# Mutating a nanobody against a bacterial ribonuclease P protein

The target was the protein component of bacterial ribonuclease P: MKATKDILKTLETIKKRAHFVAMNTGGKKWVAESLILQAMPSDTLTPESGKIEIGFTVTKKVGNAVIRNRIKRRLRAVAAEIIAPKAKKGYRYNVIGRLPALTADAEKLRSDLRWCLKRLDQLDT

The starting nanobody was: QVQLVETGGGLVQAGGSLRLSCAASGSTSGILDMGWFRQAPGKEREFVATIIWSSDSTYYADSVKGRFTISRDNGKNMVYLQMHSLKPEDTAIYYCAAEVFDDQGPYPDTMYWGQGTQVTVSS

Co-folded model of the target and the binder:
Amino acid sequence: MKATKDILKTLETIKKRAHFVAMNTGGKKWVAESLILQAMPSDTLTPESGKIEIGFTVTKKVGNAVIRNRIKRRLRAVAAEIIAPKAKKGYRYNVIGRLPALTADAEKLRSDLRWCLKRLDQLDT
Amino acid sequence: QVQLVETGGGLVQAGGSLRLSCAASGSTSGILDMGWFRQAPGKEREFVATIIWSSDSTYYADSVKGRFTISRDNGKNMVYLQMHSLKPEDTAIYYCAAEVFDDQGPYPDTMYWGQGTQVTVSS
């Protein structure tokens, strides 16, 4: 991946469960076919930092650990490609894998994620 | 609350066909997709197929692609799994599953499950 260093500078992993819970109850969200995107302003990052916080959710009710890890792996790759360069900075994002994310091709995942960013007004312009 | 009821399971010879049906009732606004999982004795539940409510797009596990077809009635909360070229390895309890949008809980979606229907494929 030619942008690996830039991606590492941009993305910070969400580490606290409370931050995920806050997005479920108070953040903006958009449901696409293969995934759901949640977004809210970060309380620890500013837009001037050039950074975002990112998390990935696939609950146990979707499948076993193998299924969930496969979905997360695919979502991390797509998020590095789409969110890091294009999303508004200073925000916290959670990418929630739906069951179709297991078998949808990579372009479907990319298209759905771009659509969610557009619908949530989170594209950096 | 969404309730799911499966029908159509049974015993069939290898190479045969079966059609499973699933009816959804209750608070069915917010269904995002409906489909099927299966669980053989001593194994974990595995994905089989799902259909997306808004687009009718379909998704299949590799093990059933080309042999199984998922479909639904437009305007109804019914999903069907047409199974062809059945193999002994398809023997399992088949569960209907629905993903439902929930904007009030700690997670944005909830999975509901049926009671299951037995499919047995004899060699």

In the starting complex, CDR1 and CDR2 lay around target Val31, Glu33, Arg98 and Pro100, framework residues covered Leu99, and CDR3 reached across Ile96 to Thr59 and Lys61. Both chains are numbered sequentially, without an antibody numbering scheme.

All structures and outcomes here are computational predictions, untested by experiment. Each step mutated the template, the best design up to that point. Mutated residues are always the nanobody's, and the partners they touch are the target's.

## CDR3 along the target's strands

The first step made Asp102→Asn + Pro108→Ile. Asp102 had grazed Lys29, and Pro108 had packed on Ile96. Predicted binding was essentially unchanged, so the template stayed. Asn102 formed a backbone hydrogen bond with Lys29, while Ile108 only brushed Asn24 and Ile96, so a small gain may have offset looser packing.

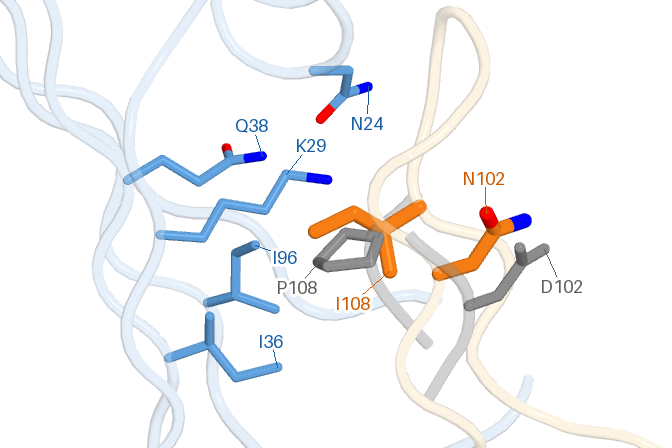
Pro108→Ile + Asp102→Asn near target Asn24, Lys29 and Ile96, with old side chains gray, new ones orange and target residues blue. Each close-up shows one of several predicted models, with close polar atoms joined by dashes; the text goes by what most predictions agree on, which may be fewer bonds.

In Asp103→Arg + Asp109→Ile, the first aspartate had barely reached Lys29, and the second had made a backbone hydrogen bond with Lys61. Predicted binding improved greatly, and this became the template. Ile109 packed on Ile96 and Arg98, whereas Arg103 found no steady partner. Nanobody Phe47 shifted from target Leu99 to Leu102 and Thr103, and nanobody Glu99 gained a hydrogen bond to the Leu99 backbone. Covering the nonpolar Ile96 plausibly helped, although neither mutation was tested alone.

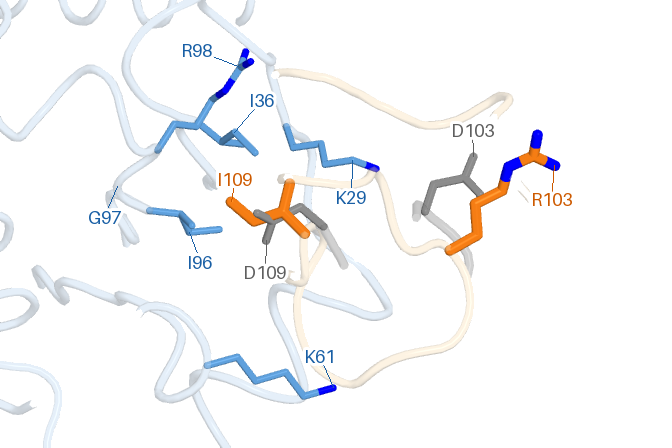
Asp109→Ile + Asp103→Arg near target Lys29, Lys61, Ile96 and Arg98.

Gly105→Pro + Ile109→Trp then altered that packing residue and a glycine with a backbone hydrogen bond to Asn24. Predicted binding was sharply reduced, and the pair was discarded. The complex could not be modelled with confidence. Proline may have forbidden the glycine's backbone conformation, or tryptophan may have been too bulky.

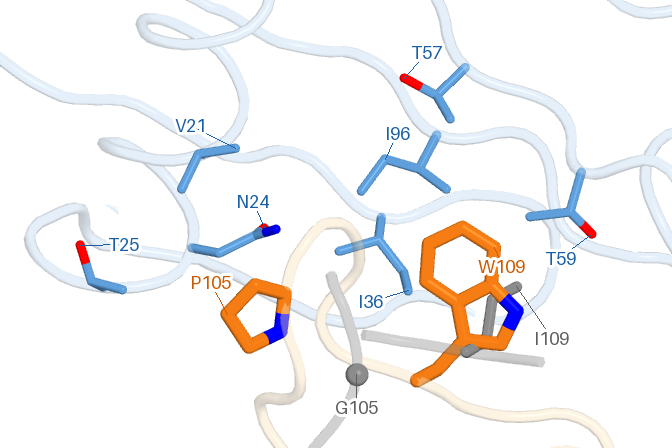
Ile109→Trp + Gly105→Pro near target Asn24, Thr57 and Ile96.

Next came Phe101→Leu + Met111→Ile. Phe101 had skimmed Lys29, while Met111 had rested on Lys61, Val62 and Leu99. The pair improved predicted binding and was carried forward. Ile111 kept those partners and added Thr59, whereas Leu101 just touched Val31. A branched side chain may have fitted the patch around Val62 more snugly.

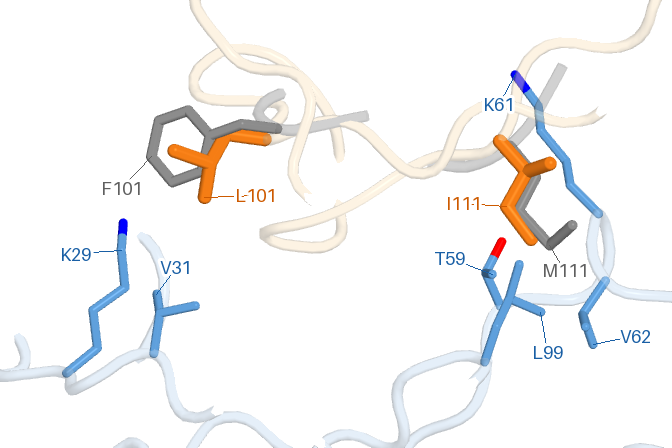
Met111→Ile + Phe101→Leu near target Val31, Thr59, Lys61, Val62 and Leu99.

## The surfaces around target Glu33, Arg98 and Thr59

In CDR2, Ile52→Asp + Tyr59→Thr replaced two partners of Glu33: Ile52 had packed against it, and Tyr59 had hydrogen-bonded to it while lying on Pro100 and Ala104. A large reduction in predicted binding left the template in place. No reliable pose emerged. Asp52 may have repelled the like-charged Glu33, and threonine was probably too short to replace tyrosine.

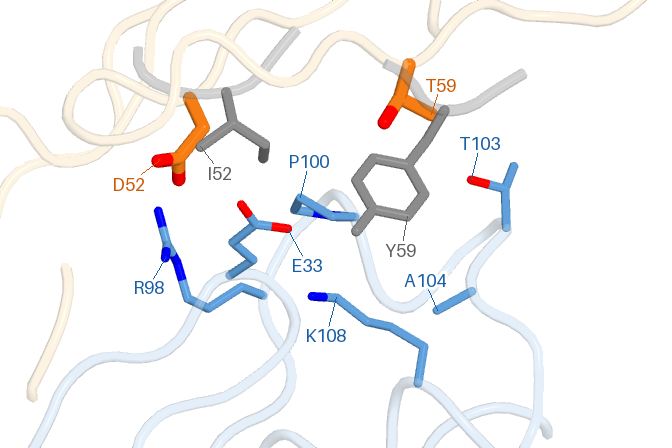
Tyr59→Thr + Ile52→Asp near target Glu33, Pro100 and Ala104.

Tyr107→Gln + Ile109→Met changed the residues resting on Thr57 and on Ile96 and Arg98, respectively. Predicted binding held level, and neither was kept. Gln107 packed on Thr59 and hydrogen-bonded to it, while Met109 retained only Arg98. The new bond may have compensated for losing Ile96.

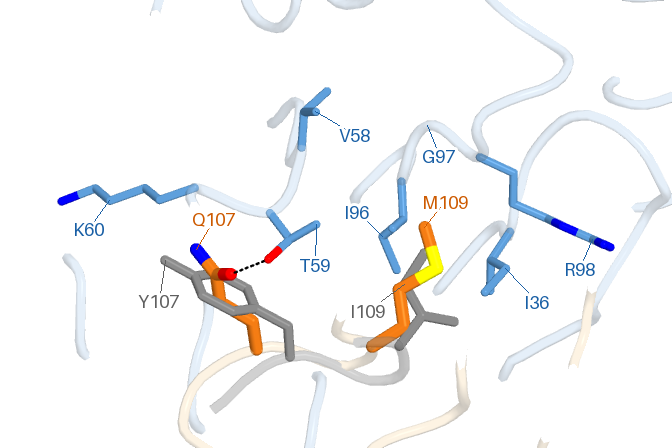
Ile109→Met + Tyr107→Gln near target Thr59, Ile96 and Arg98.

Asp33→Ala + Tyr107→Asn removed a CDR1 salt bridge with Arg98 and the aromatic ring on Thr57. Predicted binding was improved, giving a new template. Ala33 scarcely touched Arg98, but Asn107 packed on both Thr57 and Thr59. Elsewhere, nanobody Thr50 met Leu99, Pro106 met Arg17, and Asp102 gained a backbone hydrogen bond with Asn24, although Ile111 left Leu99. The smaller side chains may have let CDR3 settle against the target's helix.

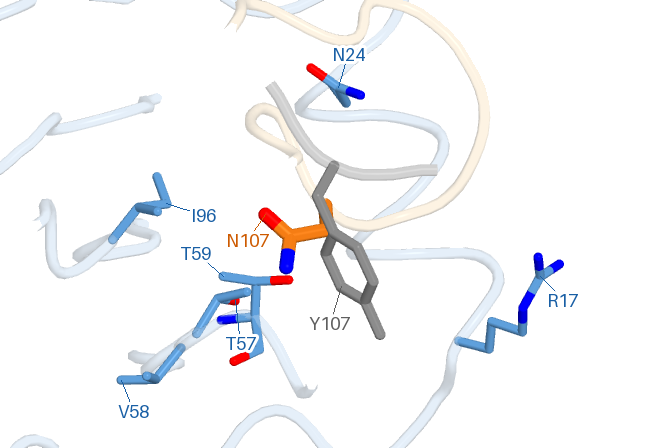
Tyr107→Asn near target Arg17, Asn24, Thr57 and Thr59.

Before Ile52→Val + Asp102→Lys, Ile52 had packed on Pro100 and Asp102 had held its backbone bond with Asn24. This step improved predicted binding and was adopted. Val52 lightly touched Glu33, Arg98 and Pro100, and Lys102 kept the same bond. These contacts did not explain the gain.

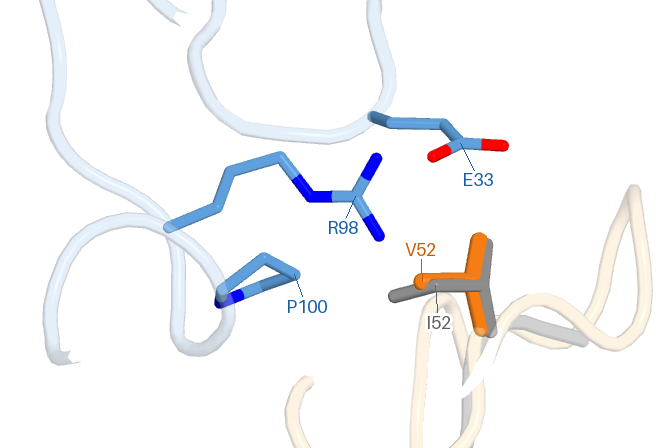
Ile52→Val near target Glu33, Arg98 and Pro100.

## CDR3 at target Asn24 and Val62

Arg103→Lys + Ile111→Val shortened an arginine that by now made a backbone hydrogen bond with Asn24, and the isoleucine on Thr59, Lys61 and Val62. Predicted binding hardly moved, and the template stood. Lys103 preserved the bond, as expected of a backbone interaction. Val111 reached the same partners only lightly, a loosening that was apparently tolerated.

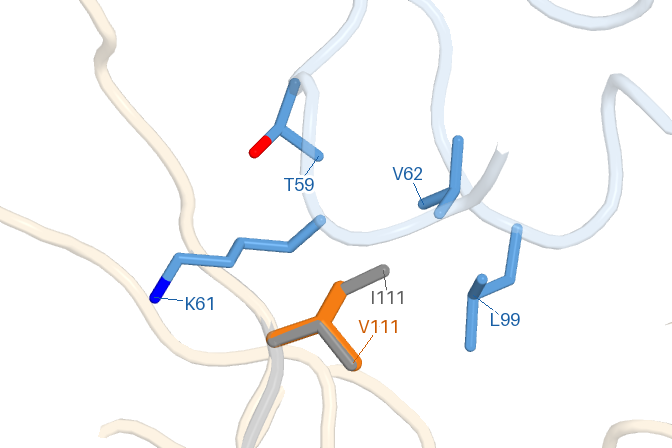
Ile111→Val near target Thr59, Lys61 and Val62.

Pro106→Asp + Ile111→Asp placed acids at that same patch and where proline had packed on Arg17, Phe20 and Val21. Predicted binding was greatly reduced, and both were dropped. Asp106 formed a salt bridge with Arg17 and a backbone bond with Asn24, and Asp111 formed a salt bridge with Lys61. However, packing on Val21, Thr59 and Val62 disappeared. The ion pairs probably could not repay the lost packing and the cost of stripping water from two carboxylates.

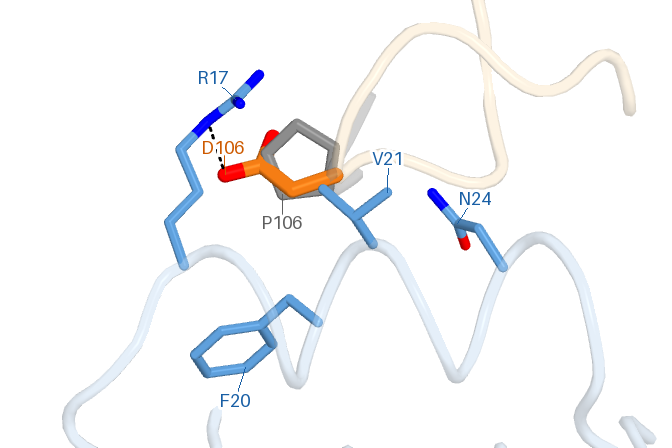
Pro106→Asp near target Arg17, Phe20, Val21 and Asn24.

## The rim formed by the three loops

Leu32→Gln + Ser55→His involved a leucine that had packed on Val31 and Arg98, with a backbone bond to the latter, and a serine hydrogen-bonded to Glu33. With predicted binding about the same, the template was retained. Gln32 kept only the backbone bond, and His55 grazed Glu33, suggesting that neither original side chain was essential.

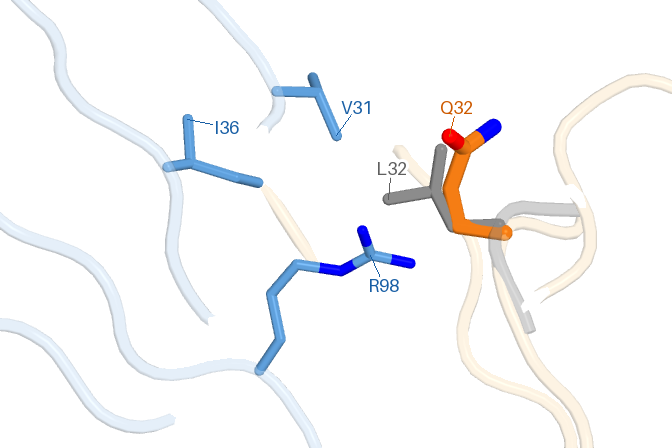
Leu32→Gln near target Val31, Ile36 and Arg98.

Leu32→Gln + Ala33→Glu repeated that leucine mutation and replaced the alanine that had brushed Arg98. Here predicted binding was reduced severely, and the variant was set aside. Its pose was uncertain. Because Gln32 had just been tolerated, the new glutamate was the likelier cause. Earlier templates had carried aspartate there, so length may have mattered as well as charge.

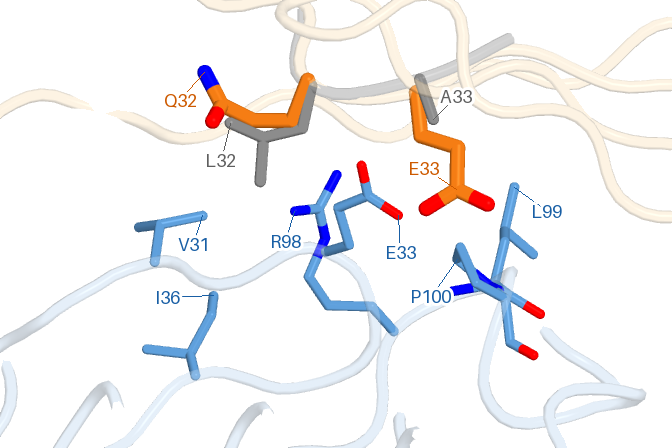
Leu32→Gln + Ala33→Glu, laid onto the template's pose, near target Val31, Glu33 and Arg98.

In CDR3, Gln104→Ile + Asn107→Thr exchanged a marginal partner of Asn24 and a residue resting on Thr57. Predicted binding showed no clear change, so neither was adopted. Ile104 remained marginal, Thr107 packed on Thr57 and Thr59, and nanobody Trp113 met Val62. Threonine seemed an adequate small, neutral substitute.

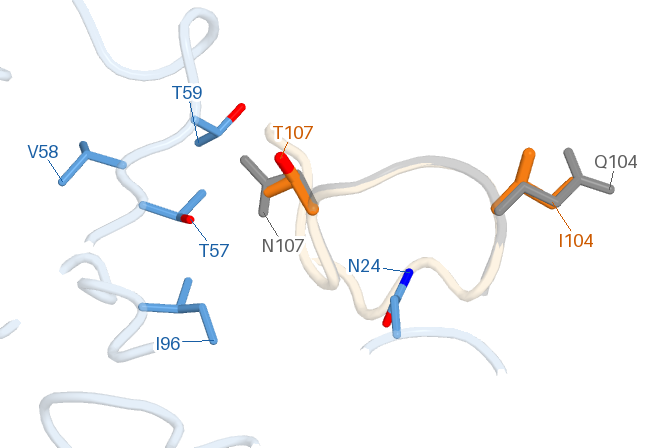
Asn107→Thr + Gln104→Ile near target Asn24, Thr57 and Thr59.

Ala33→Pro + Ser55→Pro replaced a light contact with Arg98 and a hydrogen-bond donor to Glu33. The result was reduced predicted binding, and the template remained. Pro33 brushed Arg98 and Leu99, while Pro55 had no stable partner. Neighbouring Leu32 lost its Val31 packing and its backbone bond with Arg98, suggesting that proline distorted CDR1.

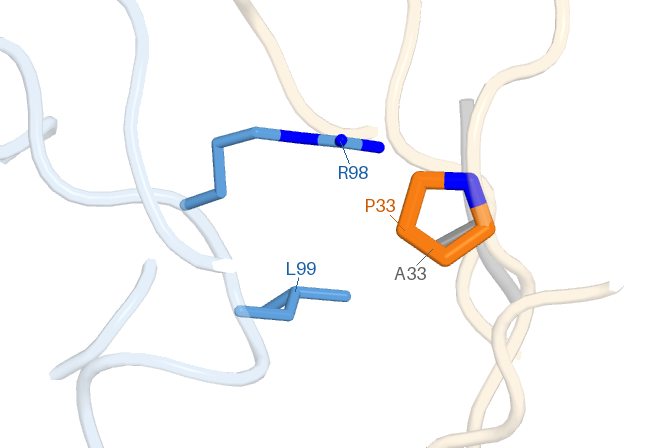
Ala33→Pro near target Arg98 and Leu99.

Tyr59→Lys + Leu101→Ile took away the tyrosine spanning Glu33, Pro100 and Ala104, and a leucine loosely touching Lys29, Val31 and Ile36. Predicted binding was left roughly unchanged, as was the template. Lys59 only grazed Thr103, Ile101 grazed Lys29, and nanobody Ser55 lost its bond to Glu33, although Val52 packed there. The contacts did not explain this tolerance, but it pointed toward Asp52 in the earlier Ile52→Asp + Tyr59→Thr loss.

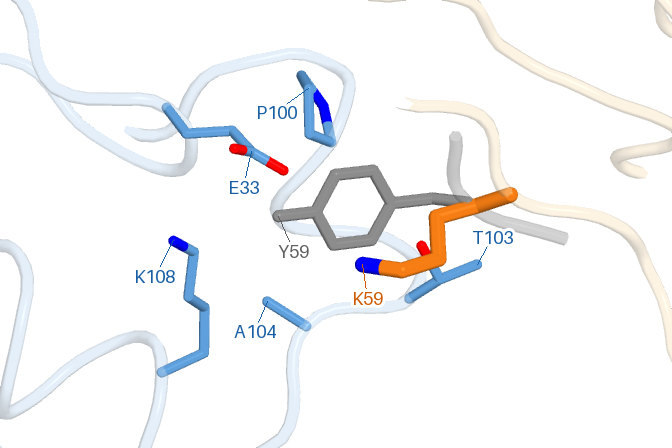
Tyr59→Lys near target Glu33, Pro100, Thr103 and Ala104.

Val52→His + Asn107→Glu enlarged the residue lightly touching Glu33, Arg98 and Pro100, and put a charge on the one against Thr57. Predicted binding was reduced, and the pair was not kept. His52 packed on Glu33 and hydrogen-bonded to Arg98, while Glu107 packed on and bonded to Thr59. Since Gln107 had made the same contacts without evident harm, the added charge or the bulkier His52 may have been responsible.

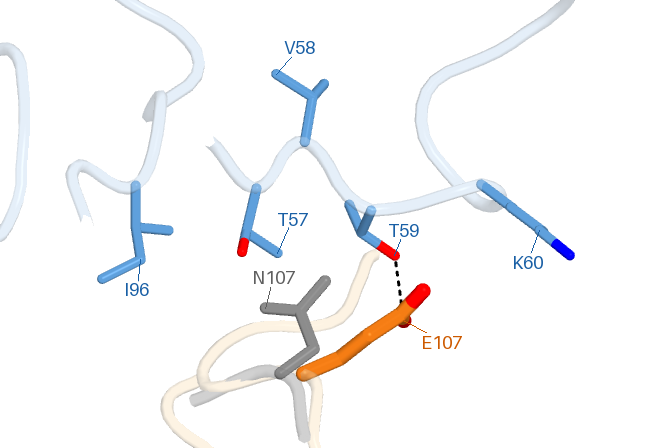
Asn107→Glu near target Thr57, Thr59 and Ile96.

## The assembled interface

The best design carried Asp33→Ala + Ile52→Val + Phe101→Leu + Asp102→Lys + Asp103→Arg + Tyr107→Asn + Asp109→Ile + Met111→Ile. It had a confidently modelled interface and greatly improved predicted binding over the start: QVQLVETGGGLVQAGGSLRLSCAASGSTSGILAMGWFRQAPGKEREFVATIVWSSDSTYYADSVKGRFTISRDNGKNMVYLQMHSLKPEDTAIYYCAAEVLKRQGPNPITIYWGQGTQVTVSS

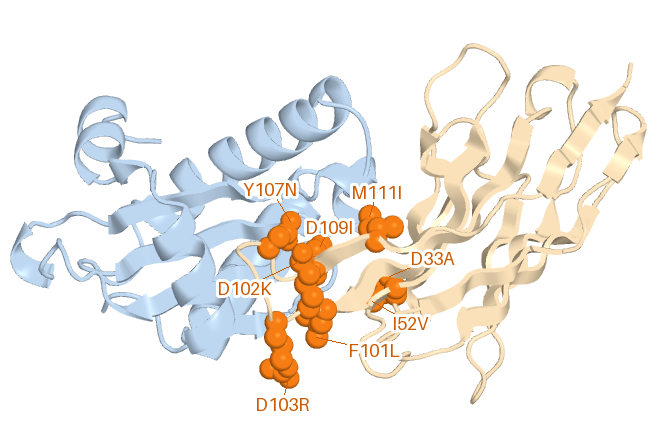
The final complex, with the target pale blue, the nanobody pale orange and side chains differing from the start as orange spheres.

The predictions favored nonpolar packing along CDR3: Pro106 on target Arg17, Phe20 and Val21, Pro108 and Ile109 on Ile96, and a branched aliphatic residue at 111 by Val62. Nanobody positions 102, 103 and 105 held target Asn24 through backbone bonds, with basic residues at the first two and glycine at the third. Small, uncharged side chains suited nanobody positions 33, 52 and 107.

Nanobody Phe37, Phe47 and Thr50 covered the target's Leu99 to Thr103 stretch, and nanobody Glu99 paired with Arg98, although none of these was varied. Ser55, Ser57 and Tyr59 donated hydrogen bonds to target Glu33, but Ser55 and Tyr59 each appeared replaceable.

With the caveat that mutations came in pairs, the predictions disfavored new acids at nanobody positions 33, 52, 106, 107 and 111, even where salt bridges formed. They also argued against proline at 33, 55 or 105 and large rings at 52 or 109.